The starting design is a 64-residue minibinder that lays a five-stranded sheet against its target, a CHAP domain-containing protein.

Target sequence: MTKRLKAAAVAATLGFFALGAVPSTAKADEPYWQCVTFARMFSGINIFGDAWTWWRQAAANFRTGKAPETGSVLVFRPEGRMSRGHVAVVSDILTDRVVRVTHANWGGSRGKVEENVTVVDVSPSNDWSQVKVWYNPINDLGTTVYPTYGFIYKGARDAFDAGRQIAANVSAQGQH

Starting binder sequence: MTLTVEGIDSFYDDDDDEEIYNILFRNIDDGSFSLLNLFYKDDRLYKIELYFNGKYIEFEFPEQ

The two are predicted to dock like this:
Amino acid sequence: MTKRLKAAAVAATLGFFALGAVPSTAKADEPYWQCVTFARMFSGINIFGDAWTWWRQAAANFRTGKAPETGSVLVFRPEGRMSRGHVAVVSDILTDRVVRVTHANWGGSRGKVEENVTVVDVSPSNDWSQVKVWYNPINDLGTTVYPTYGFIYKGARDAFDAGRQIAANVSAQGQH
Amino acid sequence: MTLTVEGIDSFYDDDDDEEIYNILFRNIDDGSFSLLNLFYKDDRLYKIELYFNGKYIEFEFPEQ
Repeated sequence: MTKRLKAAAVAATLGFFALGAVPSTAKADEPYWQCVTFARMFSGINIFGDAWTWWRQAAANFRTGKAPETGSVLVFRPEGRMSRGHVAVVSDILTDRVVRVTHANWGGSRGKVEENVTVVDVSPSNDWSQVKVWYNPINDLGTTVYPTYGFIYKGARDAFDAGRQIAANVSAQGQH
Repeated sequence: MTLTVEGIDSFYDDDDDEEIYNILFRNIDDGSFSLLNLFYKDDRLYKIELYFNGKYIEFEFPEQ
């Protein structure tokens, strides 16, 4: 996979010119974004791999928690169509239960970036473990409840706290 | 101009039965990002997207 991926990237670039690829009329003027690629670029939180694995990985180098901060990454648990989870960047905090996120590749918006999408905490304890997400086709809050792990924050943490947080995050992801 | 690869992510889209690679570059001179996307169906590269300096270019390869 890794050798093939890197070889494919190089070969595709060279083959692009050698094969005389035919340009098409671009009807959309934005590229396909995966949620993790966009979240990494937009947040500066430099984690790689499937979205659900970000929670466990974050414990080494980042603070994590159950409350939003602007610029933090909300990590969705795998469920249904989001078999690899999802990540969204908090772009605004409106109330203790309402934020806006900016993210890519959500639901029916395959590959698209959506800015300032309303996300509402519906968990009993206000711990953001269960959220609803605005659904543009109905111009209203969506009815599906999505489970989350929590938020990844920017910032370094000391080695002792990182060890304890890694153990907690790994335990939360052990069900996948 | 010097570009660095900031990351390579892959995703398999079960609905369309395709594999998509997002290859993110950063221009270290001005900090801008570029994206190169590779689209595969049946292990065949059928489309490339390039997003560079706010410009979008798409190329499709004919079926054999």

All structures and binding effects here are inferred by computation, not observed.

The binder's central strands cover target Pro31 to Gln34 and the helix bearing Thr37 and Met41. Binder Asp9 pairs with target Arg40, while Asp13, Asp16 and Glu18 pair with target Arg110. Replacements always refer to the binder, and each mutant is built on the best design so far, called the reference.

Q: Does the E6D, I23K, L24H mutant enhance binding?

A: No, predicted binding falls sharply, and the binder cannot be placed reliably. Binder Leu24 normally rests against target Trp33, Thr37 and Met41, a largely nonpolar patch that may suit histidine poorly. The other replacements could also contribute.

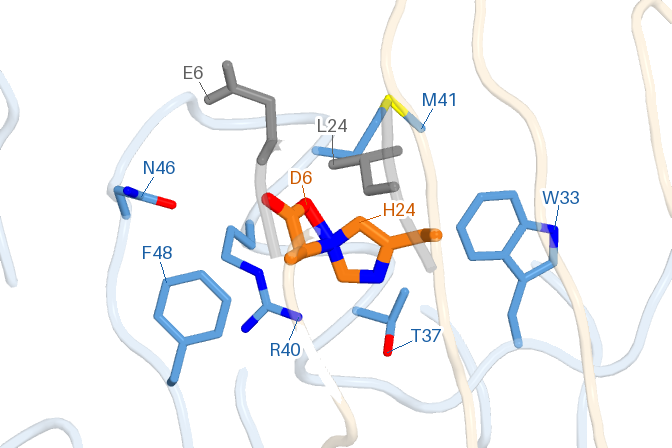
L24H and E6D near target Trp33, Thr37, Met41 and Phe48, with old side chains gray, new ones orange and target residues blue. The close-ups each come from a single predicted structure, whose polar contacts are dashed; the description keeps to bonds found in a majority of the models.

Q: Is the E60I mutant a poorer binder than the reference?

A: No, it is predicted to be equivalent. Binder Glu60 only grazes target Val22 and isoleucine finds no lasting partner, so little seems at stake.

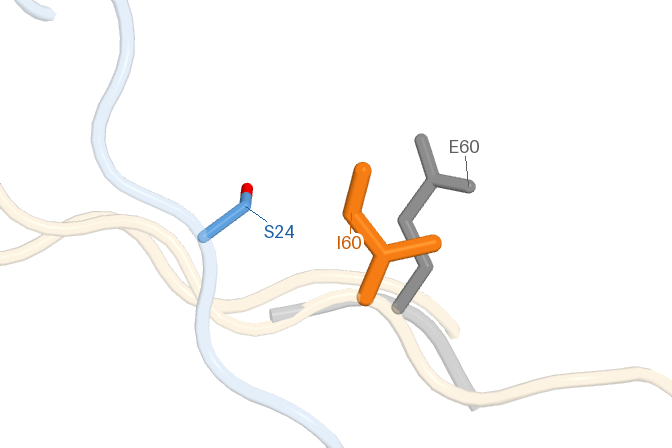
E60I beside target Ser24.

Q: What outcome is expected from Y12L, L36F and F59P?

A: Binding is likely impaired. The binder shifts, and its Phe36 reaches target Leu14, but position 59 loses target Pro23. Proline lacks a backbone NH and may also disturb the strand.

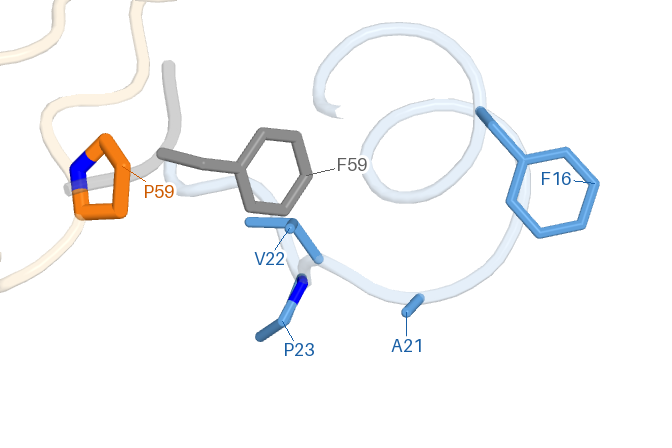
F59P near target Phe16, Ala21, Val22 and Pro23.

Q: Suppose I23L were present. Would binding be poorer?

A: Yes, the prediction is poorer. Neither side chain holds a steady target contact, so contacts offer no explanation. Isoleucine's greater preference for strands might matter.

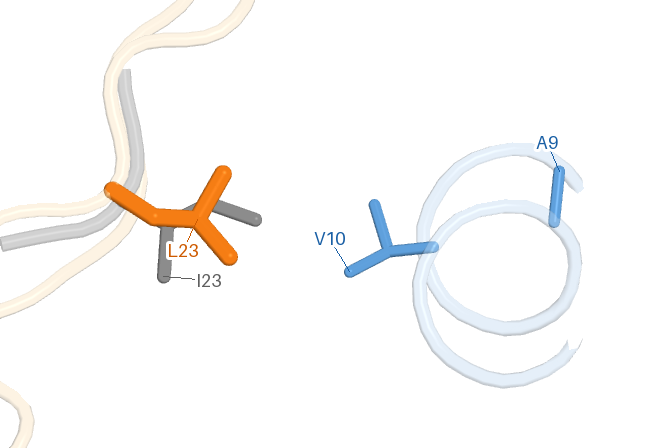
I23L near target Ala9 and Val10.

Q: Do T4V, E6V and Y56L enhance binding?

A: No, they greatly reduce predicted binding. Binder Leu56 stays against target Asp29 to Pro31, but the binder moves, breaking its Asp9 hydrogen bond to target Thr37 and its Glu18 salt bridge to target Arg110. No single replacement can be blamed.

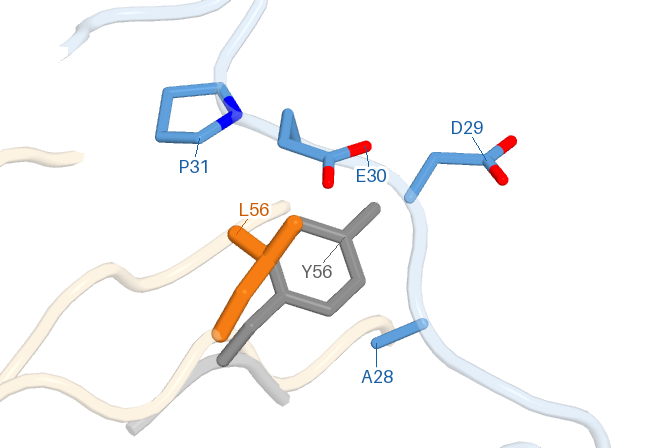
Y56L near target Ala28 to Pro31, with the old binder laid onto the new pose.

Q: Is the L35V, L38K, E58I mutant a poorer binder?

A: Yes, it is modelled as much poorer. Binder Val35 still meets target Pro31 and Trp33, and Ile58 keeps the backbone hydrogen bond to target Ser24. However, the binder shifts and its Phe33 leaves target Met41, perhaps loosening the nonpolar center.

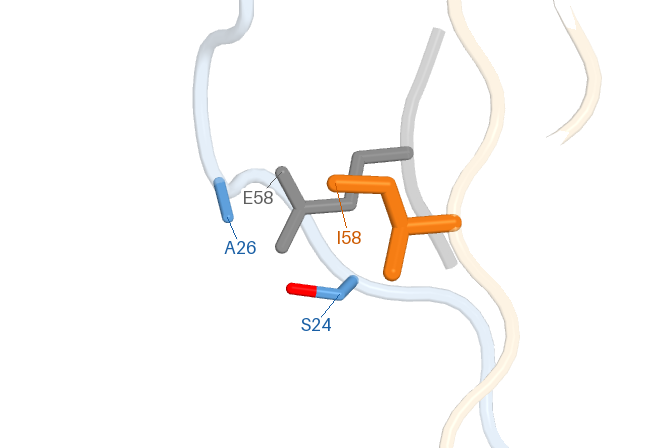
E58I near target Ser24 and Ala26.

Q: How is the E6L, L45M, I48V mutant expected to fare?

A: It is likely impaired. None of these positions grips the target before or after, yet the binder repositions and its Asp9 loses target Val36 and Thr37. The effect may be indirect.

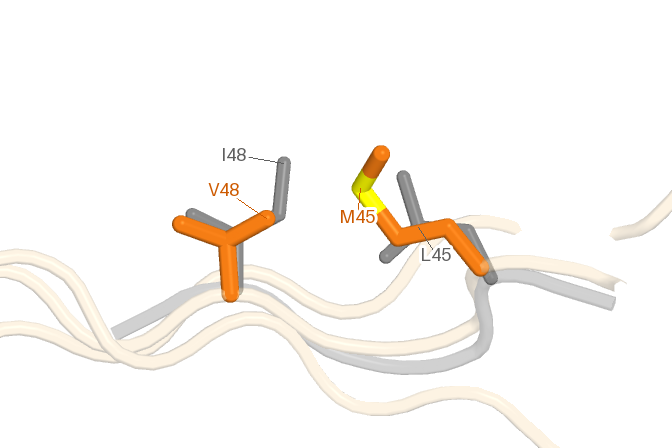
I48V and L45M, with the old binder laid onto the new pose and no target residue close enough to draw.

Q: With F11M, Y21W and F39A, would binding be poorer?

A: Yes, far poorer in the model. Binder Met11 retains target Gln34 and Trp21 reaches target Arg4, but Ala39 loses phenylalanine's contact with target Tyr32. As the binder shifts, its Asn37 also releases that tyrosine's backbone. Removing the ring at 39 is one plausible cause.

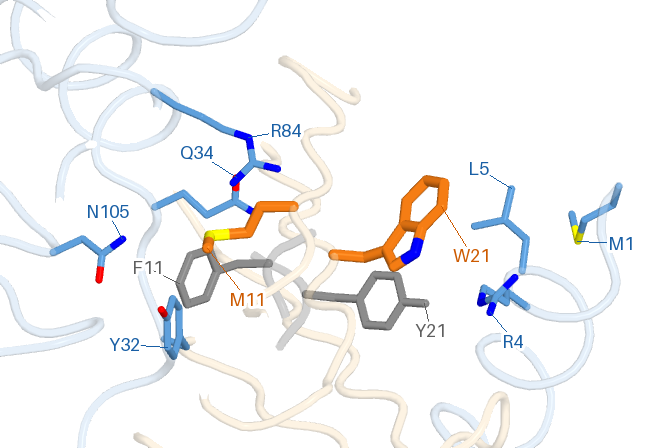
F11M and Y21W near target Arg4, Tyr32 and Gln34.

Q: Does F11Q enhance binding?

A: No, predicted binding is essentially unaltered. Binder Gln11 keeps the contact with target Gln34, and its amide adds a hydrogen bond to target Asn105. Losses elsewhere may offset this: binder Asp16 parts from target Arg110, and binder Phe59 from target Pro23.

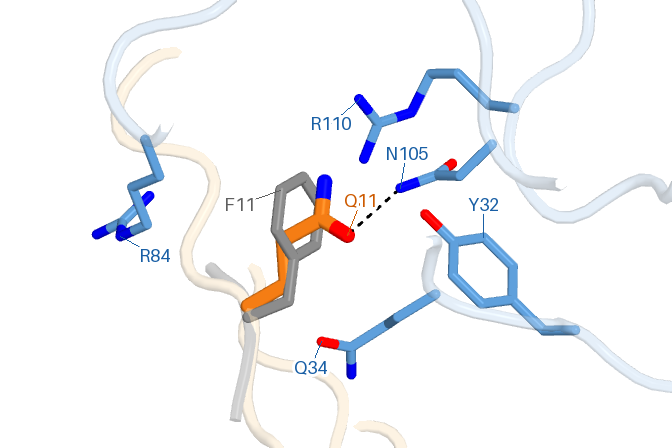
F11Q near target Tyr32, Gln34 and Asn105.

Q: Is the S10Y, Y56L, E60I mutant a poorer binder?

A: No, it is predicted to be better, and it becomes the reference. Binder Leu56 keeps target Ala26, Asp29 and Pro31, while Tyr10 and Ile60 only brush the target. Elsewhere, binder Asp9 gains a backbone hydrogen bond to target Gln34, and binder Leu38 meets target Thr13. E60I alone was neutral and Y56L appeared in a much poorer mutant, so the credit stays with the combination.

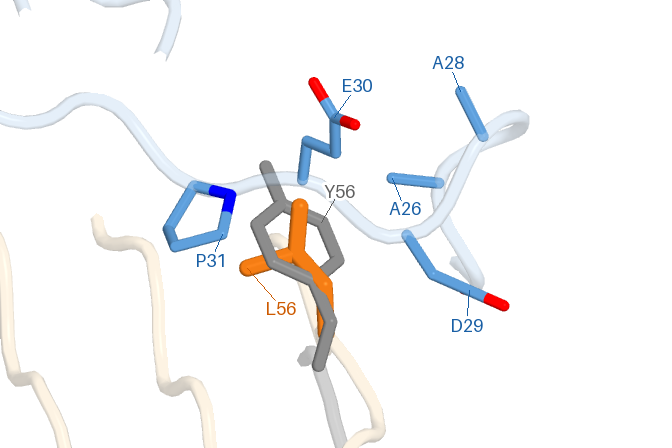
Y56L near target Ala26, Asp29, Glu30 and Pro31.

Q: What is expected of D16F, L35M and L36M?

A: Binding is likely much impaired. Binder Phe16 lies against target Arg110 but cannot form aspartate's salt bridge. Both methionines keep the leucines' partners, yet the binder shifts and its Asp9 loses hydrogen bonds to target Gln34 and Thr37, which may explain the drop.

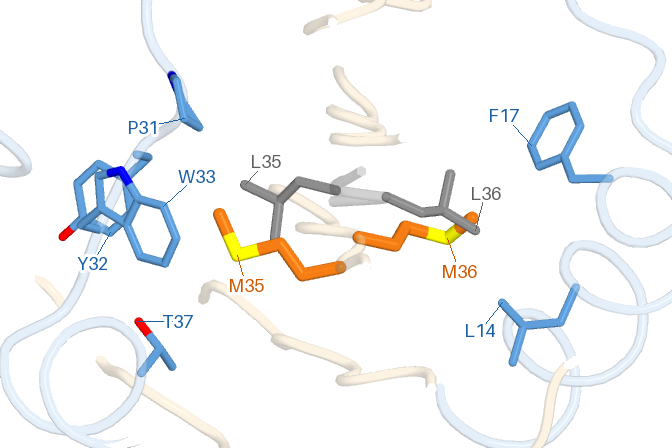
L35M and L36M near target Leu14, Phe17, Pro31 and Trp33.

Q: Suppose D30L, L38H and F61L were present. Would binding be poorer?

A: Yes, predicted binding is far poorer, with no dependable placement. In the reference, binder Leu38 meets target Val10 and Thr13, and binder Phe61 meets target Phe16 and Ala21. A polar ring and a smaller side chain may cover these surfaces less well.

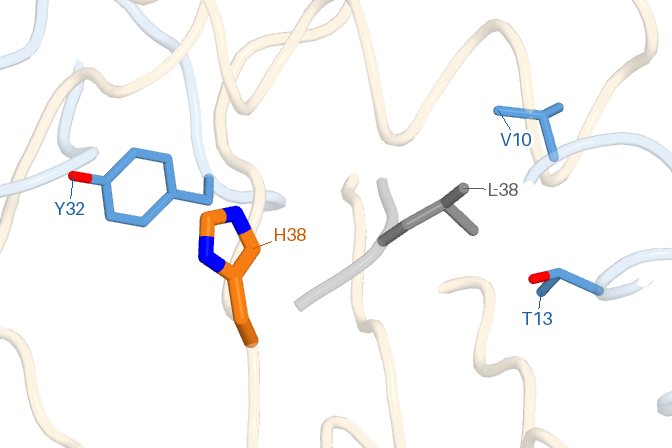
L38H near target Val10 and Thr13, with the mutant laid onto the earlier pose.

Q: Does F61D enhance binding?

A: No, it reduces predicted binding. Binder Asp61 still touches target Phe16 but loses Ala21. This lone replacement suggests that the nonpolar patch prefers a ring to a small, charged group.

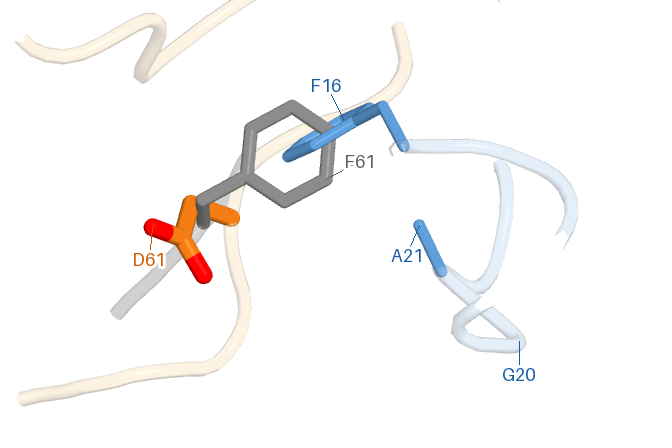
F61D near target Phe16, Gly20 and Ala21.

Q: Is the G31Y, L35E, F61V mutant a poorer binder?

A: Yes, much poorer by prediction, and its position is uncertain. Glutamate brings charge to where binder Leu35 met target Pro31 and Trp33, which is probably costly. Losing binder Gly31's flexibility or Phe61's ring may add to that.

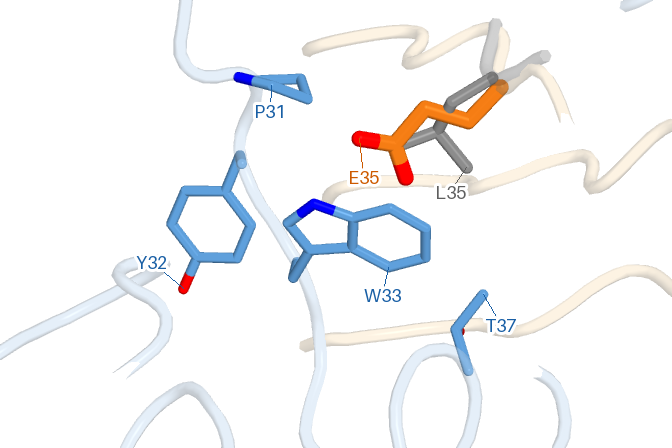
L35E near target Pro31 and Trp33, with the mutant laid onto the earlier pose.

Q: What outcome is expected from L45R?

A: Binding is likely comparable, and the reference stays. Arginine gives up leucine's contact with target Thr13, and binder Glu58 loses its backbone hydrogen bond to target Ser24. These peripheral contacts appear dispensable.

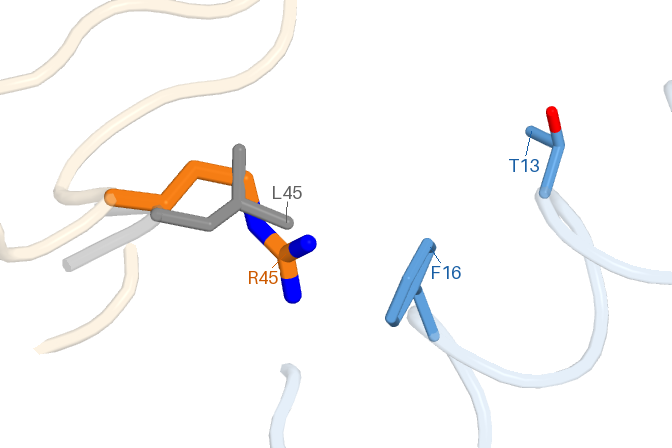
L45R near target Thr13 and Phe16.

Q: With I20L, L36R and F59M, would binding be poorer?

A: Yes, far poorer, with no trustworthy arrangement predicted. In the reference, binder Ile20 lies against target Tyr32, while binder Leu36 and Phe59 share target Phe17. Arginine's charge may fit badly in this nonpolar cluster, though its effect is not isolated.

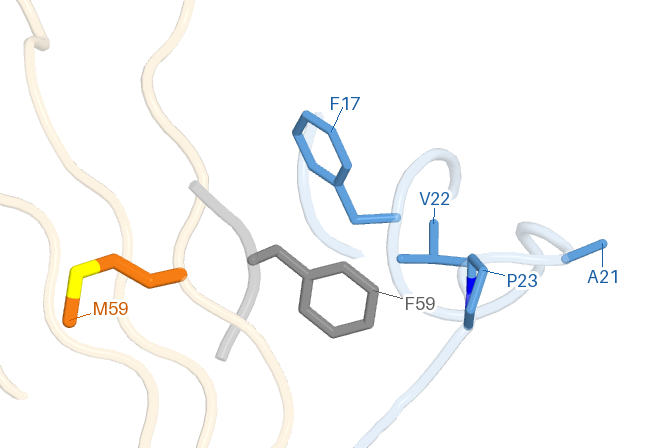
F59M near target Phe17, Ala21 and Pro23.

Q: Do F11I, F33M and E58M enhance binding?

A: No, predicted binding drops steeply. Binder Ile11 and Met33 keep target Gln34 and Met41, respectively, while Met58 trades the backbone bond to target Ser24 for contact with Ala26. Since L45R lost that bond harmlessly, the accompanying shift, which costs binder Asp9 its bond to target Gln34, may matter more.

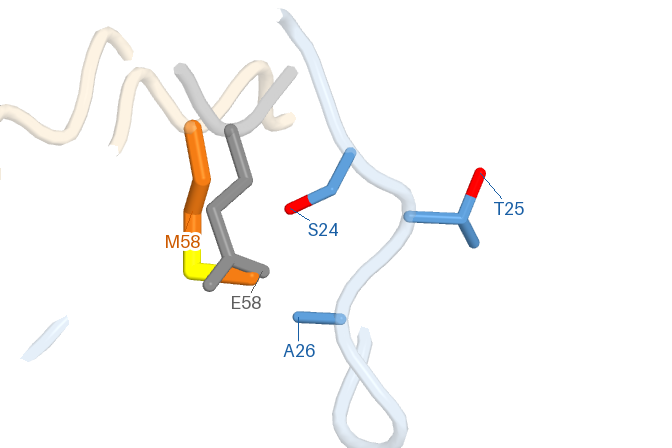
E58M near target Ser24, Thr25 and Ala26.

Q: Is F11Q, made on the present reference, a poorer binder?

A: No, it is predicted to be better and is carried forward. Where phenylalanine only leaned on target Gln34, binder Gln11 also contacts target Tyr32 and hydrogen-bonds to both Tyr32 and Asn105. The same replacement was neutral earlier, without the Tyr32 bond, so its benefit seems to depend on the surrounding design.

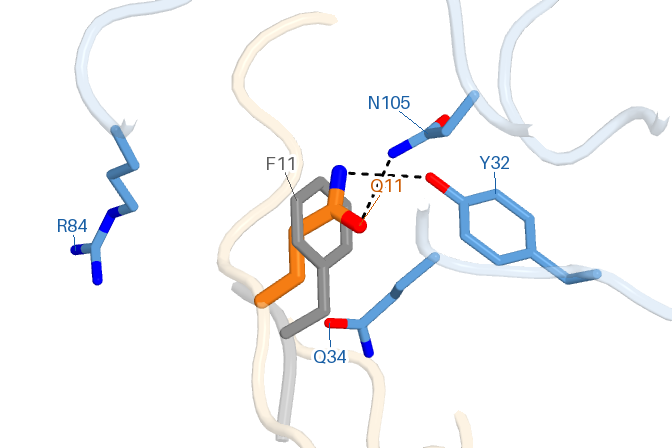
F11Q among target Tyr32, Gln34, Arg84 and Asn105.

Q: What is expected of D13E, D15E and D16E?

A: Binding is likely much impaired. Binder Glu13 and Glu15 retain the salt bridges to target Arg110 and Arg81, and Glu13 adds a hydrogen bond to target Tyr32. Yet the longer side chains may displace the binder: its Gln11 no longer nestles against target Tyr32, and its Tyr21 and Ile23 leave target Lys6 and Val10.

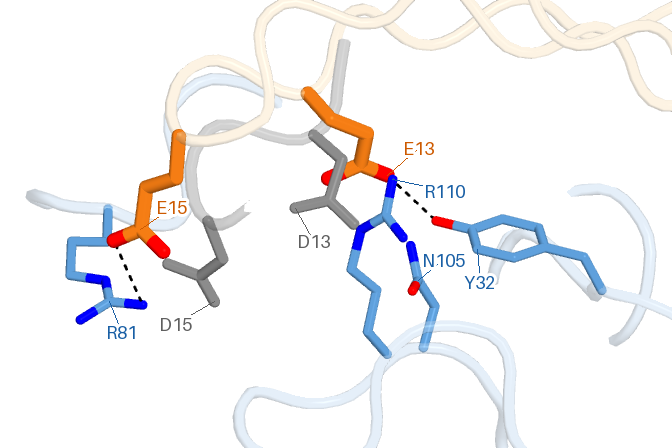
D13E and D15E near target Tyr32, Arg81 and Arg110.

The best design overall carries S10Y, F11Q, Y56L and E60I. It is predicted to bind far better than the start, with a confidently modelled interface.

Final binder sequence: MTLTVEGIDYQYDDDDDEEIYNILFRNIDDGSFSLLNLFYKDDRLYKIELYFNGKLIEFIFPEQ

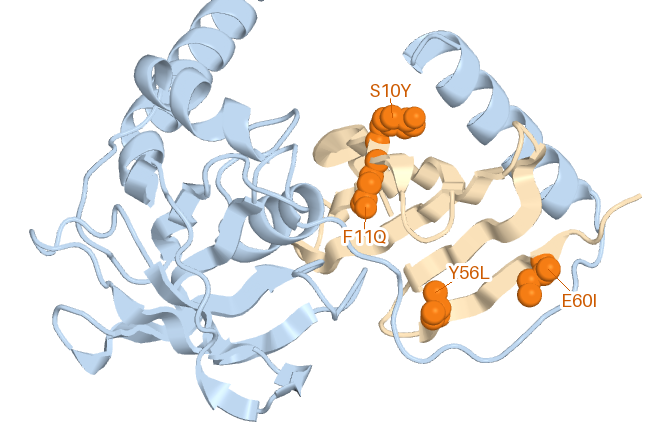
The final complex, with the target pale blue, the binder pale orange and side chains that differ from the start as orange spheres.

For this target, the predictions favor a nonpolar sheet face with well-placed polar anchors. Binder Ile20, Leu24, Phe33, Leu35, Phe39 and Leu56 cover target Pro31 to Trp33 and Met41. Binder Leu36, Leu38, Phe59 and Phe61 meet the target helix bearing Val10, Leu14 and Phe17.

The favored anchors are binder Asp9 at target Gln34, Thr37 and Arg40, and binder Asn22, Asn37 and Glu49 at the backbone of target Tyr32. In the final setting, glutamine suits position 11, bridging target Tyr32 and Asn105. Short acidic side chains at binder 13 and 15 suit target Arg110 and Arg81.

The predictions argue against aspartate at binder 61, leucine at 23 and lengthening the aspartates at 13, 15 and 16 together. Less certainly, since these came in groups, they disfavor polar or charged side chains at 24, 35, 36 and 38, and removing the rings at 39 and 59. Positions 45 and 60 appear more forgiving.